The starting design is a 124-residue nanobody modelled against Rpo5, a subunit of DNA-directed RNA polymerase from Candidatus Parvarchaeota. Every structure and binding effect described here is a computer prediction, and none has been measured.

Target sequence: MDIDIFANRLSPKYKILDSNEADSILLRFKCSRSNLPKIRMADPAVIALKANEGDILEITRASKTAGEAVYYRVVIR

Starting nanobody: QVQLQQSGGGLVQAGGSLRLSCAASGRTSGIAIMGWFRQAPGKEREFVGGILWSDGSTTYADSVRGRFTISRDDAKATVYLQMNSLKPEDTAVYYCATLLVYRDGGSKVLDYIWGQGTQVTVSS

Structure prediction before any mutation:
């Protein structure tokens, strides 16, 4: 694990979705993995999670104004 | 859940030293990194230094390298910041933080937990 994931940004919370969660998200948004925003295998968060190509990450970021923002990215090479 | 309890801090003359402590409690098995950030008035929070829990290796921001030292007590899940040769520009609220990597059911999670902050004031 590289210290840079800790040092260089206030990282959001990441979660690798299981197959049921991933299917639910794709159904809800009526899209395929190819339609989701991307995150590369070289990304420090992907490395830290040991995520695989094709995994969908749920990303939760704190908002300055209020609450949390949740969004999704698919891991690509 | 993990909680961080900070201690230490206070007022010190330039050239002096302080030692900060940060103890993690709760489900601490997921700790991957512990370290320190600071925020001076009107500025963004900045990285000070950190320690990888796997091998104890440390990294420091350039502004504190050679003056600050991080150490740990693995058994107590506690990290320390020894601050030597303090300067007025080191004045800030210091925050302990930990990066957790753990499983929630079948899903792997990466998250940050922050301490409450402690004031360090260095007078000239």
């Amino acid at each position: 694990m590289d210290i840079d994931i800790f040092a260089n940004r206030l990282s959001p919370k990441y979660k690798i979705l299981d197959s049921n969660e991933a299917d639910s998200i794709l159904l809800r948004f009526k899209c395929s993995r190819s339609n989701l925003p991307k995150i590369r295998m070289a990304d420090p968060a992907v490395i830290a999670l040991k995520a695989n190509e094709g995994d969908i990450l749920e990303i939760t970021r704190a908002s300055k104004t209020a609450g949390e923002a949740v969004y999704y990215r698919v891991v690509i090479r | 859940q993990v909680q961080l309890q900070q201690s230490g801090g206070g007022l010190v003359q330039a050239g002096g030293s302080l030692r900060l402590s940060c103890a993690a409690s709760g489900r601490t098995s997921g700790i991957a990194i512990m370290g320190w950030f600071r925020q001076a008035p009107g500025k963004e929070r900045e990285f000070v230094g950190g320690i990888l829990w796997s091998d104890g290796s440390t990294t420091y921001a350039d502004s504190v390298r050679g003056r600050f030292t991080i150490s740990r007590d693995d058994a107590k899940a506690t990290v320390y910041l020894q601050m030597n040769s303090l300067k007025p520009e080191d004045t800030a609220v210091y925050y302990c933080a930990t990066l957790l990597v753990y499983r929630d059911g079948g899903s792997k999670v990466l998250d940050y937990i922050w301490g409450q902050g402690t004031q360090v004031t260095v007078s000239s």

Residues are numbered sequentially along each chain, without an antibody numbering scheme. The nanobody sits against two neighbouring surfaces. Its Ile33, Phe37, Phe47, Ala97 and Leu99 gather around the target's Phe6, while Ala32 and Thr59 meet the target's Met1 and Ile3, respectively. Farther along CDR3, binder residues 107 to 112 run beside the target strand from Lys13 to Ile16, with backbone hydrogen bonds joining the chains. Each round is compared with the parent sequence, meaning the best design up to that point.

Does the L99V+Y102W variant lose predicted affinity for the target?

Result: Yes, a great deal, and no reliable pose emerges. In the parent's CDR3, Leu99 rests on the target's Met1 and Phe6, and Tyr102 only grazes the target's Lys13. One side chain shrinks while the other grows, and their effects cannot be separated here. The starting design remains the parent.

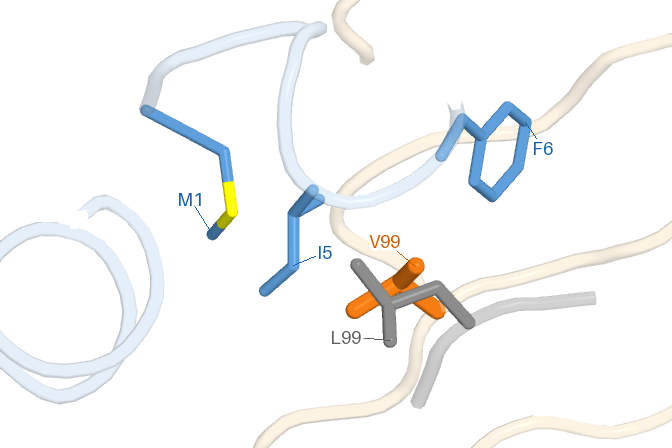
L99V near the target's Met1, Ile5 and Phe6, with the old side chain gray, the new one orange and target residues blue. In every panel, a dashed line is a polar contact in that particular model; the text follows the consensus of the predictions, so the two can differ.

Is the L110H+D111N variant predicted to bind less or more avidly than the parent sequence?

Result: Less avidly, so it is set aside. The binder's Leu110 lies against the target's Ile5, Tyr14 and Leu49. Histidine keeps the backbone hydrogen bond to Tyr14 but packs only against Leu49, suggesting that a polar ring suits this greasy patch poorly. The binder's Asn111 still touches the target's Lys13, although it lacks aspartate's complementary charge. Either substitution could contribute.

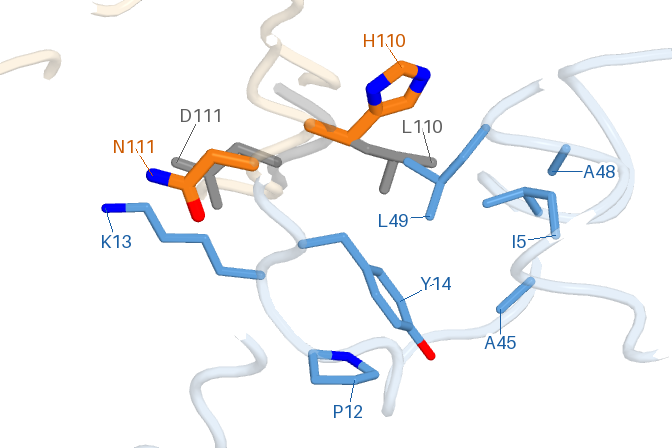
L110H+D111N beside the target's Ile5, Lys13, Tyr14 and Leu49.

In the computational model, does L99V+S107N tighten or loosen the complex?

Result: It tightens the complex, and this variant becomes the parent sequence. The binder's Val99 keeps the target's Phe6 but lets go of Met1. The binder's Asn107, like serine before it, leans on the target's Lys15 and hydrogen-bonds to Glu21 and the Ile16 backbone. These contacts do not explain the gain. Valine at 99 is evidently acceptable here, which casts suspicion on Y102W in the first round.

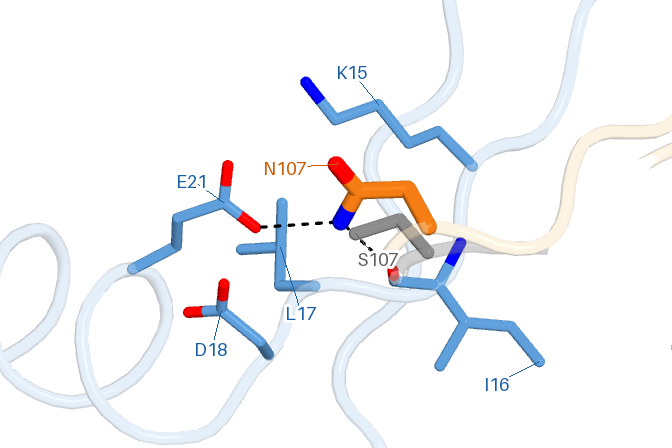
S107N beside the target's Lys15, Ile16 and Glu21.

If G50S+L110V were adopted, would it be worth keeping for binding purposes?

Result: No, predicted binding declines steeply, with no dependable pose. The binder's Gly50, in CDR2, lies just within reach of the target's Ile3 and Phe6, where serine may crowd the fit. Valine at binder position 110 may be too short to span the target's Ile5, Tyr14 and Leu49 as leucine does.

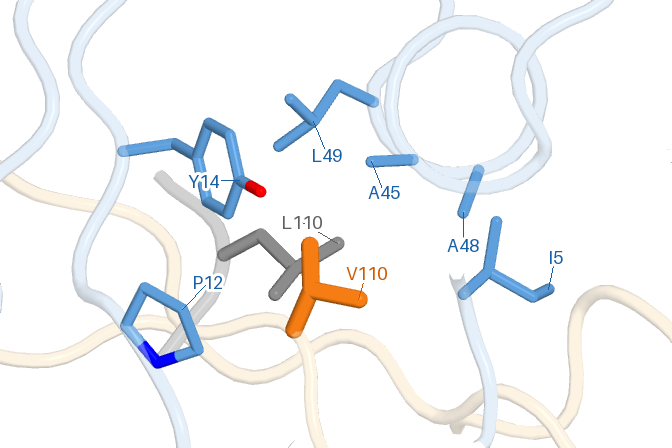
L110V among the target's Ile5, Tyr14, Ala45, Ala48 and Leu49.

True or false: the A32G+Y112Q variant would outperform the parent sequence in modelled binding.

Result: True, and both substitutions carry forward. In CDR1, glycine retains only a faint version of Ala32's contact with the target's Met1. In CDR3, Tyr112 packs against the target's Ser11 and Pro12 and hydrogen-bonds to the Ile5 backbone, whereas the slimmer Gln112 hydrogen-bonds to Ser11. The binder's Glu44, Val99 and Leu110 also pick up the target's Arg9, Met1 and Ala48, respectively. The interface may be settling differently, though neither substitution can take sole credit.

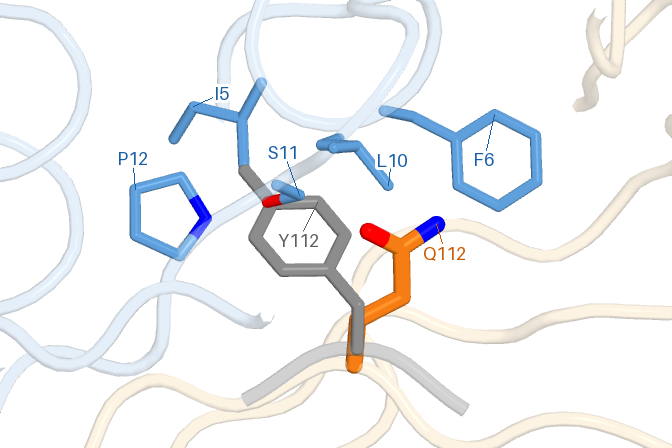
Y112Q near the target's Ile5, Leu10, Ser11 and Pro12.

Should I expect G50V+V109I to leave binding intact, or change it?

Result: Expect a change, much for the worse. The binder's Ile109 touches the target's Lys13 and Lys15 just as valine does. Its Val50 now presses on the target's Ile3, but its framework loses both Phe47's contact with the target's Phe6 and Glu44's salt bridge to the target's Arg9. Filling the space beside glycine plausibly pushes the framework away.

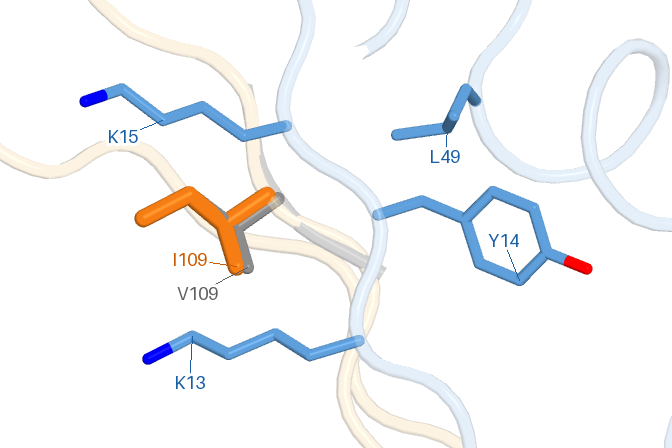
V109I beside the target's Lys13, Tyr14 and Lys15.

Does the G32D+L110I variant give up affinity in the model?

Result: Yes, heavily, and the model cannot place it with confidence. Aspartate brings a charge to binder position 32, near the target's Met1. Isoleucine at 110 branches closer to the backbone than leucine, which may spoil the fit against the target's Ile5, Tyr14, Ala45, Ala48 and Leu49. The blame could lie with either.

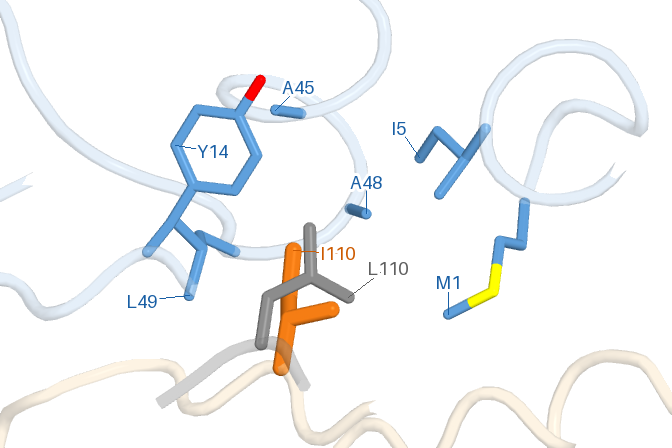
L110I, laid onto the parent's pose, among the target's Ile5, Tyr14, Ala45, Ala48 and Leu49.

Can you tell whether the I33V variant is predicted to bind less or more avidly than the parent sequence?

Result: Far less avidly. The shorter CDR1 side chain still touches the target's Met1, Ile3 and Phe6, while the binder's Ala97 loses Phe6. Packing may be looser in this parent, but the contacts account poorly for so large a drop.

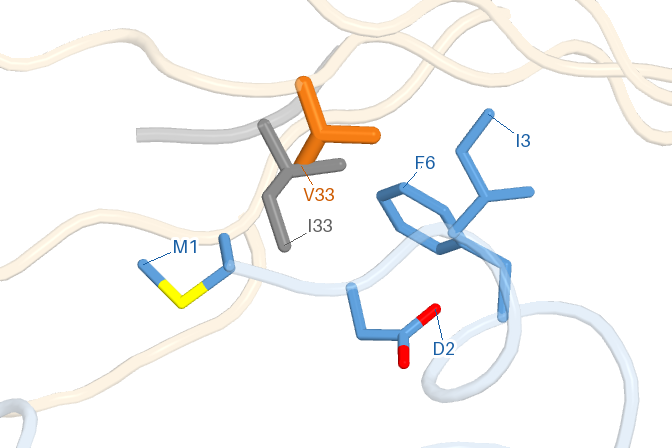
I33V against the target's Met1, Ile3 and Phe6.

Does I33Y+V109Q tighten or loosen the modelled complex?

Result: It loosens it greatly, leaving no trustworthy pose. Tyrosine may be too bulky for the space that the binder's Ile33 occupies among the target's Met1, Ile3 and Phe6. Glutamine at binder position 109 also replaces a compact, strand-favoring valine that rests against the target's Lys13 and Lys15.

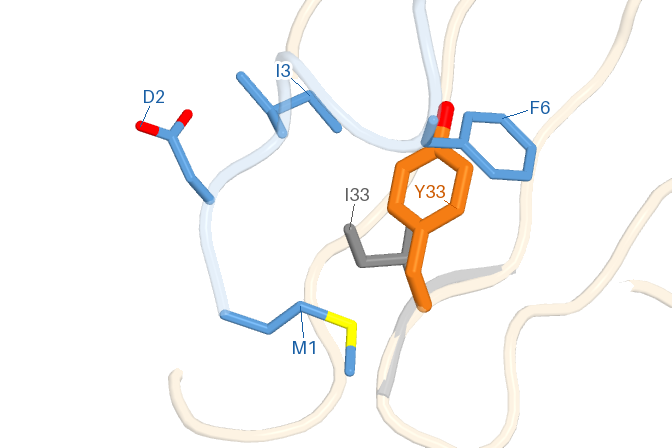
I33Y, laid onto the parent's pose, near the target's Met1, Ile3 and Phe6.

Would Q112L be worth keeping for the sake of binding?

Result: No, computed binding falls sharply. Leucine reaches the target's Phe6 but cannot make glutamine's side-chain hydrogen bond to Ser11, and the binder's Glu44 loses its packing against the target's Arg9. This single substitution suggests that a polar partner for the target's loop is worth more here than extra hydrophobic contact.

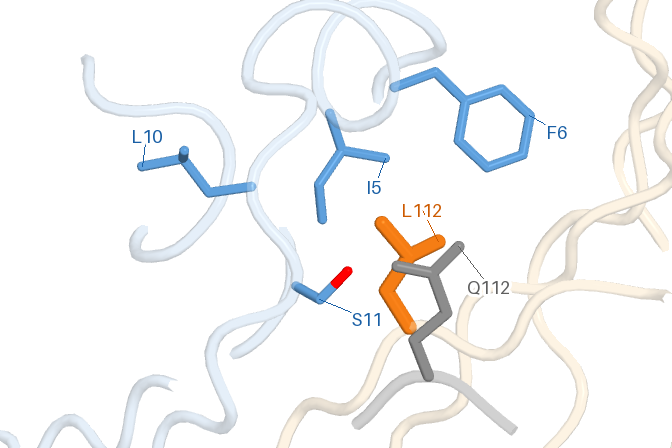
Q112L near the target's Phe6, Leu10 and Ser11.

True or false: M34E+G35W would beat the parent sequence in predicted binding.

Result: False, it falls far behind and has no credible pose. The binder's Met34 and Gly35, at the end of CDR1, only brush the target's Phe6. Position 34 usually points into a nanobody's core, where a charge is costly, and tryptophan at 35 could occupy room that the target's ring needs.

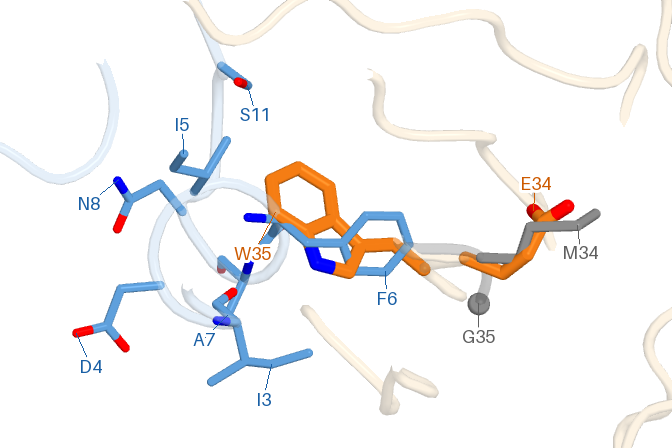
M34E+G35W, laid onto the parent's pose, near the target's Ile3, Ile5 and Phe6.

Should I expect D111G to preserve binding to the target, or alter it?

Result: Expect it to become much weaker. The binder's Asp111 lies against the target's Lys13, which glycine scarcely reaches. Removing the side chain takes away a complementary charge and may make this stretch of CDR3 too flexible. New contacts from the binder's Val101 to the target's Ala48 and Leu49 do not compensate.

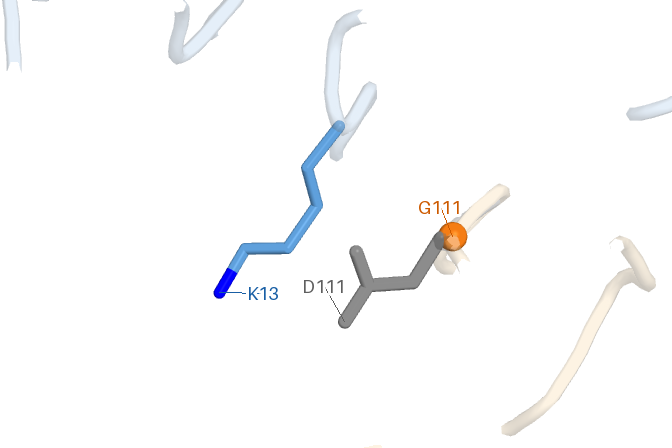
D111G beside the target's Lys13.

Does the G35L+V99W variant lose computed affinity?

Result: Yes, a large amount, and its placement is uncertain. Both binder positions border the target's Phe6, and Val99 also touches the target's Met1. Enlarging both probably overfills the space around the ring, even though the new side chains are hydrophobic.

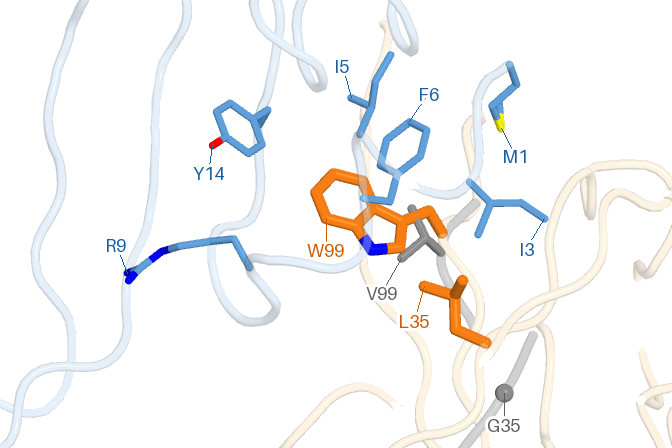
G35L+V99W around the target's Met1, Ile3, Ile5 and Phe6.

Will the I33L+G50H variant bind less or more avidly than the parent sequence in the model?

Result: Much less avidly. The binder's Leu33 keeps the target's Phe6 but loses Met1 and Ile3, and His50 merely skims the target's Ile3. The binder's Phe47 also parts from the target's Phe6 and Ala7. Phe47 loses Phe6 in the Val50 variant too, which points to crowding at position 50, although neither round isolates it.

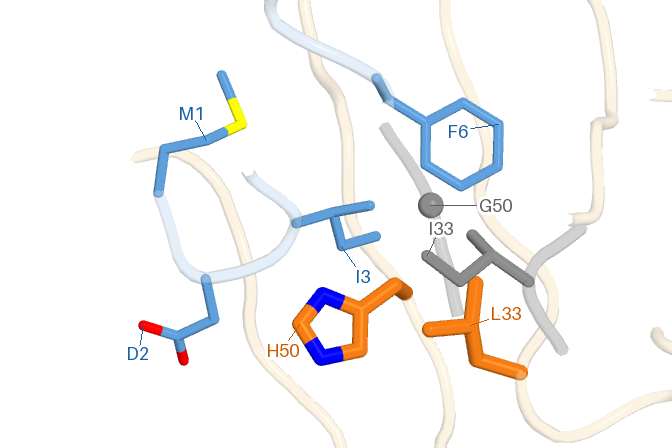
I33L+G50H near the target's Met1, Ile3 and Phe6.

In the prediction, does V101E tighten or loosen the complex?

Result: It loosens it severely, and no convincing pose remains. Val101, in CDR3, only lightly touches the target's Met1 and Ala48. Glutamate may be penalized for bringing a charge into these nonpolar surroundings, so even a marginal contact can be sensitive.

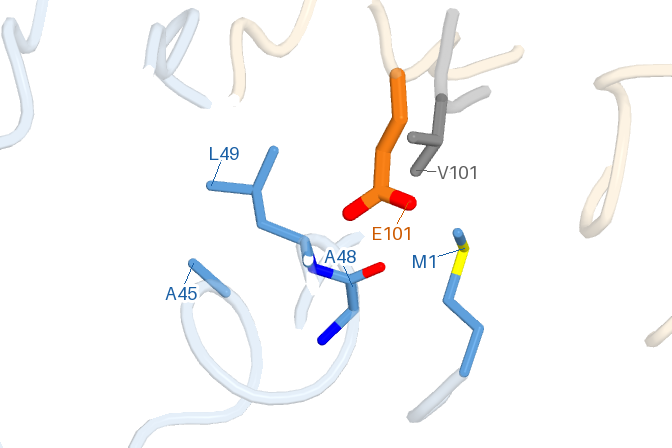
V101E, laid onto the parent's pose, near the target's Met1, Ala45, Ala48 and Leu49.

If D111E were adopted, would it earn its place in binding terms?

Result: Yes, predicted binding improves, and it joins the parent sequence. Glutamate keeps the negative charge and the contact with the target's Lys13. The binder's Leu110 and Gln112 now reach the target's Leu10, and its Val101 packs against the target's Met1, although framework contacts with the target's Ala7 and Arg9 lapse. The longer side chain may let CDR3 seat itself better.

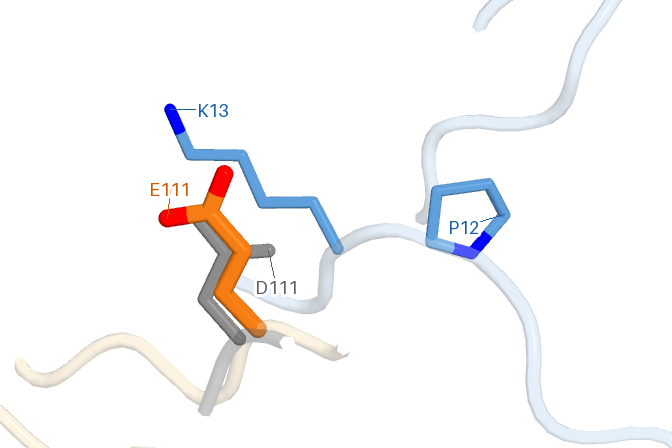
D111E beside the target's Pro12 and Lys13.

True or false: I33V+L52Q would outdo the parent sequence in modelled binding.

Result: True, and both substitutions are kept. The binder's Val33 retains the target's Met1, Ile3 and Phe6. In CDR2, Leu52 touches the target's Met1, whereas Gln52 lies against Asp2 and Ile3 and hydrogen-bonds to the Ile3 backbone. Since I33V alone fares badly, that new bond is a likely source of the gain. However, the parent now also carries Glu111, and L52Q is never tested alone.

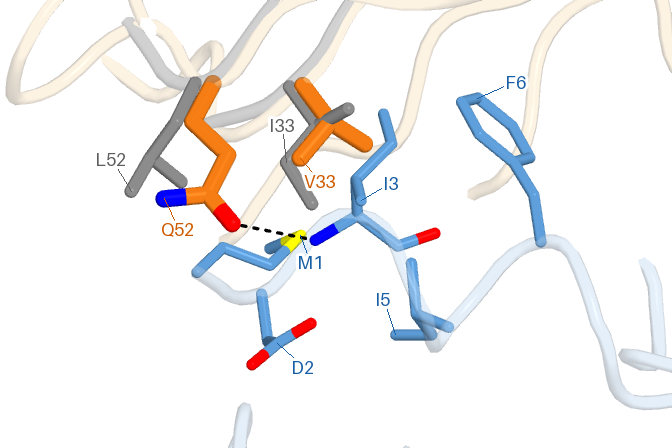
I33V+L52Q beside the target's Met1, Asp2, Ile3 and Phe6.

This variant, A32G+I33V+L52Q+L99V+S107N+D111E+Y112Q relative to the start, is the best overall. It has a confidently modelled interface and is predicted to bind far better than the starting design.

Final nanobody: QVQLQQSGGGLVQAGGSLRLSCAASGRTSGIGVMGWFRQAPGKEREFVGGIQWSDGSTTYADSVRGRFTISRDDAKATVYLQMNSLKPEDTAVYYCATVLVYRDGGNKVLEQIWGQGTQVTVSS

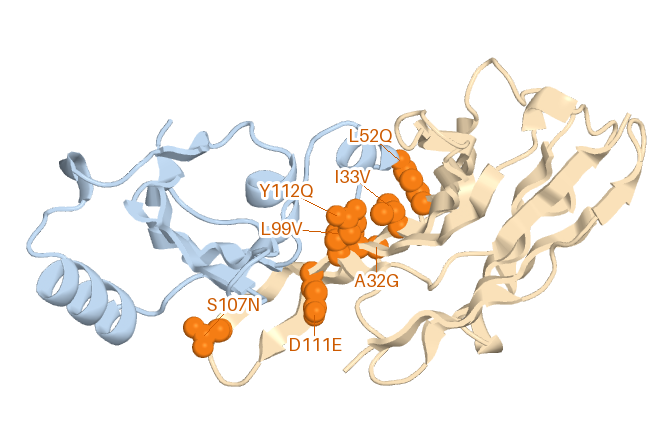
The whole final complex, with the target pale blue, the binder pale orange and side chains that differ from the start as orange spheres.

The predictions favor a snug hydrophobic cradle for the target's Phe6, built from the binder's Val33, Phe37, Phe47, Ala97 and Val99, with glycine left at 35 and 50. Beside it, they favor glutamine at 52 to meet the target's Ile3 backbone, with valine at 33 succeeding only alongside Gln52 and Glu111.

Along the target's strand, they favor backbone hydrogen bonds from the binder's Lys108 and Leu110 to the target's Ile16 and Tyr14, with that leucine nestled among the target's Leu10, Tyr14, Ala45 and Leu49. Around this pairing, the preferred binder residues are a small hydrogen-bonding one at 107 for the target's Glu21, valine at 109, glutamate at 111 and glutamine at 112.

The clearest things to avoid, as modelled, are a negative charge at binder position 101, glycine at 111 and leucine at 112. Added bulk around the target's Phe6 and replacements for the binder's Leu110 also look unfavorable, though that evidence comes from paired substitutions.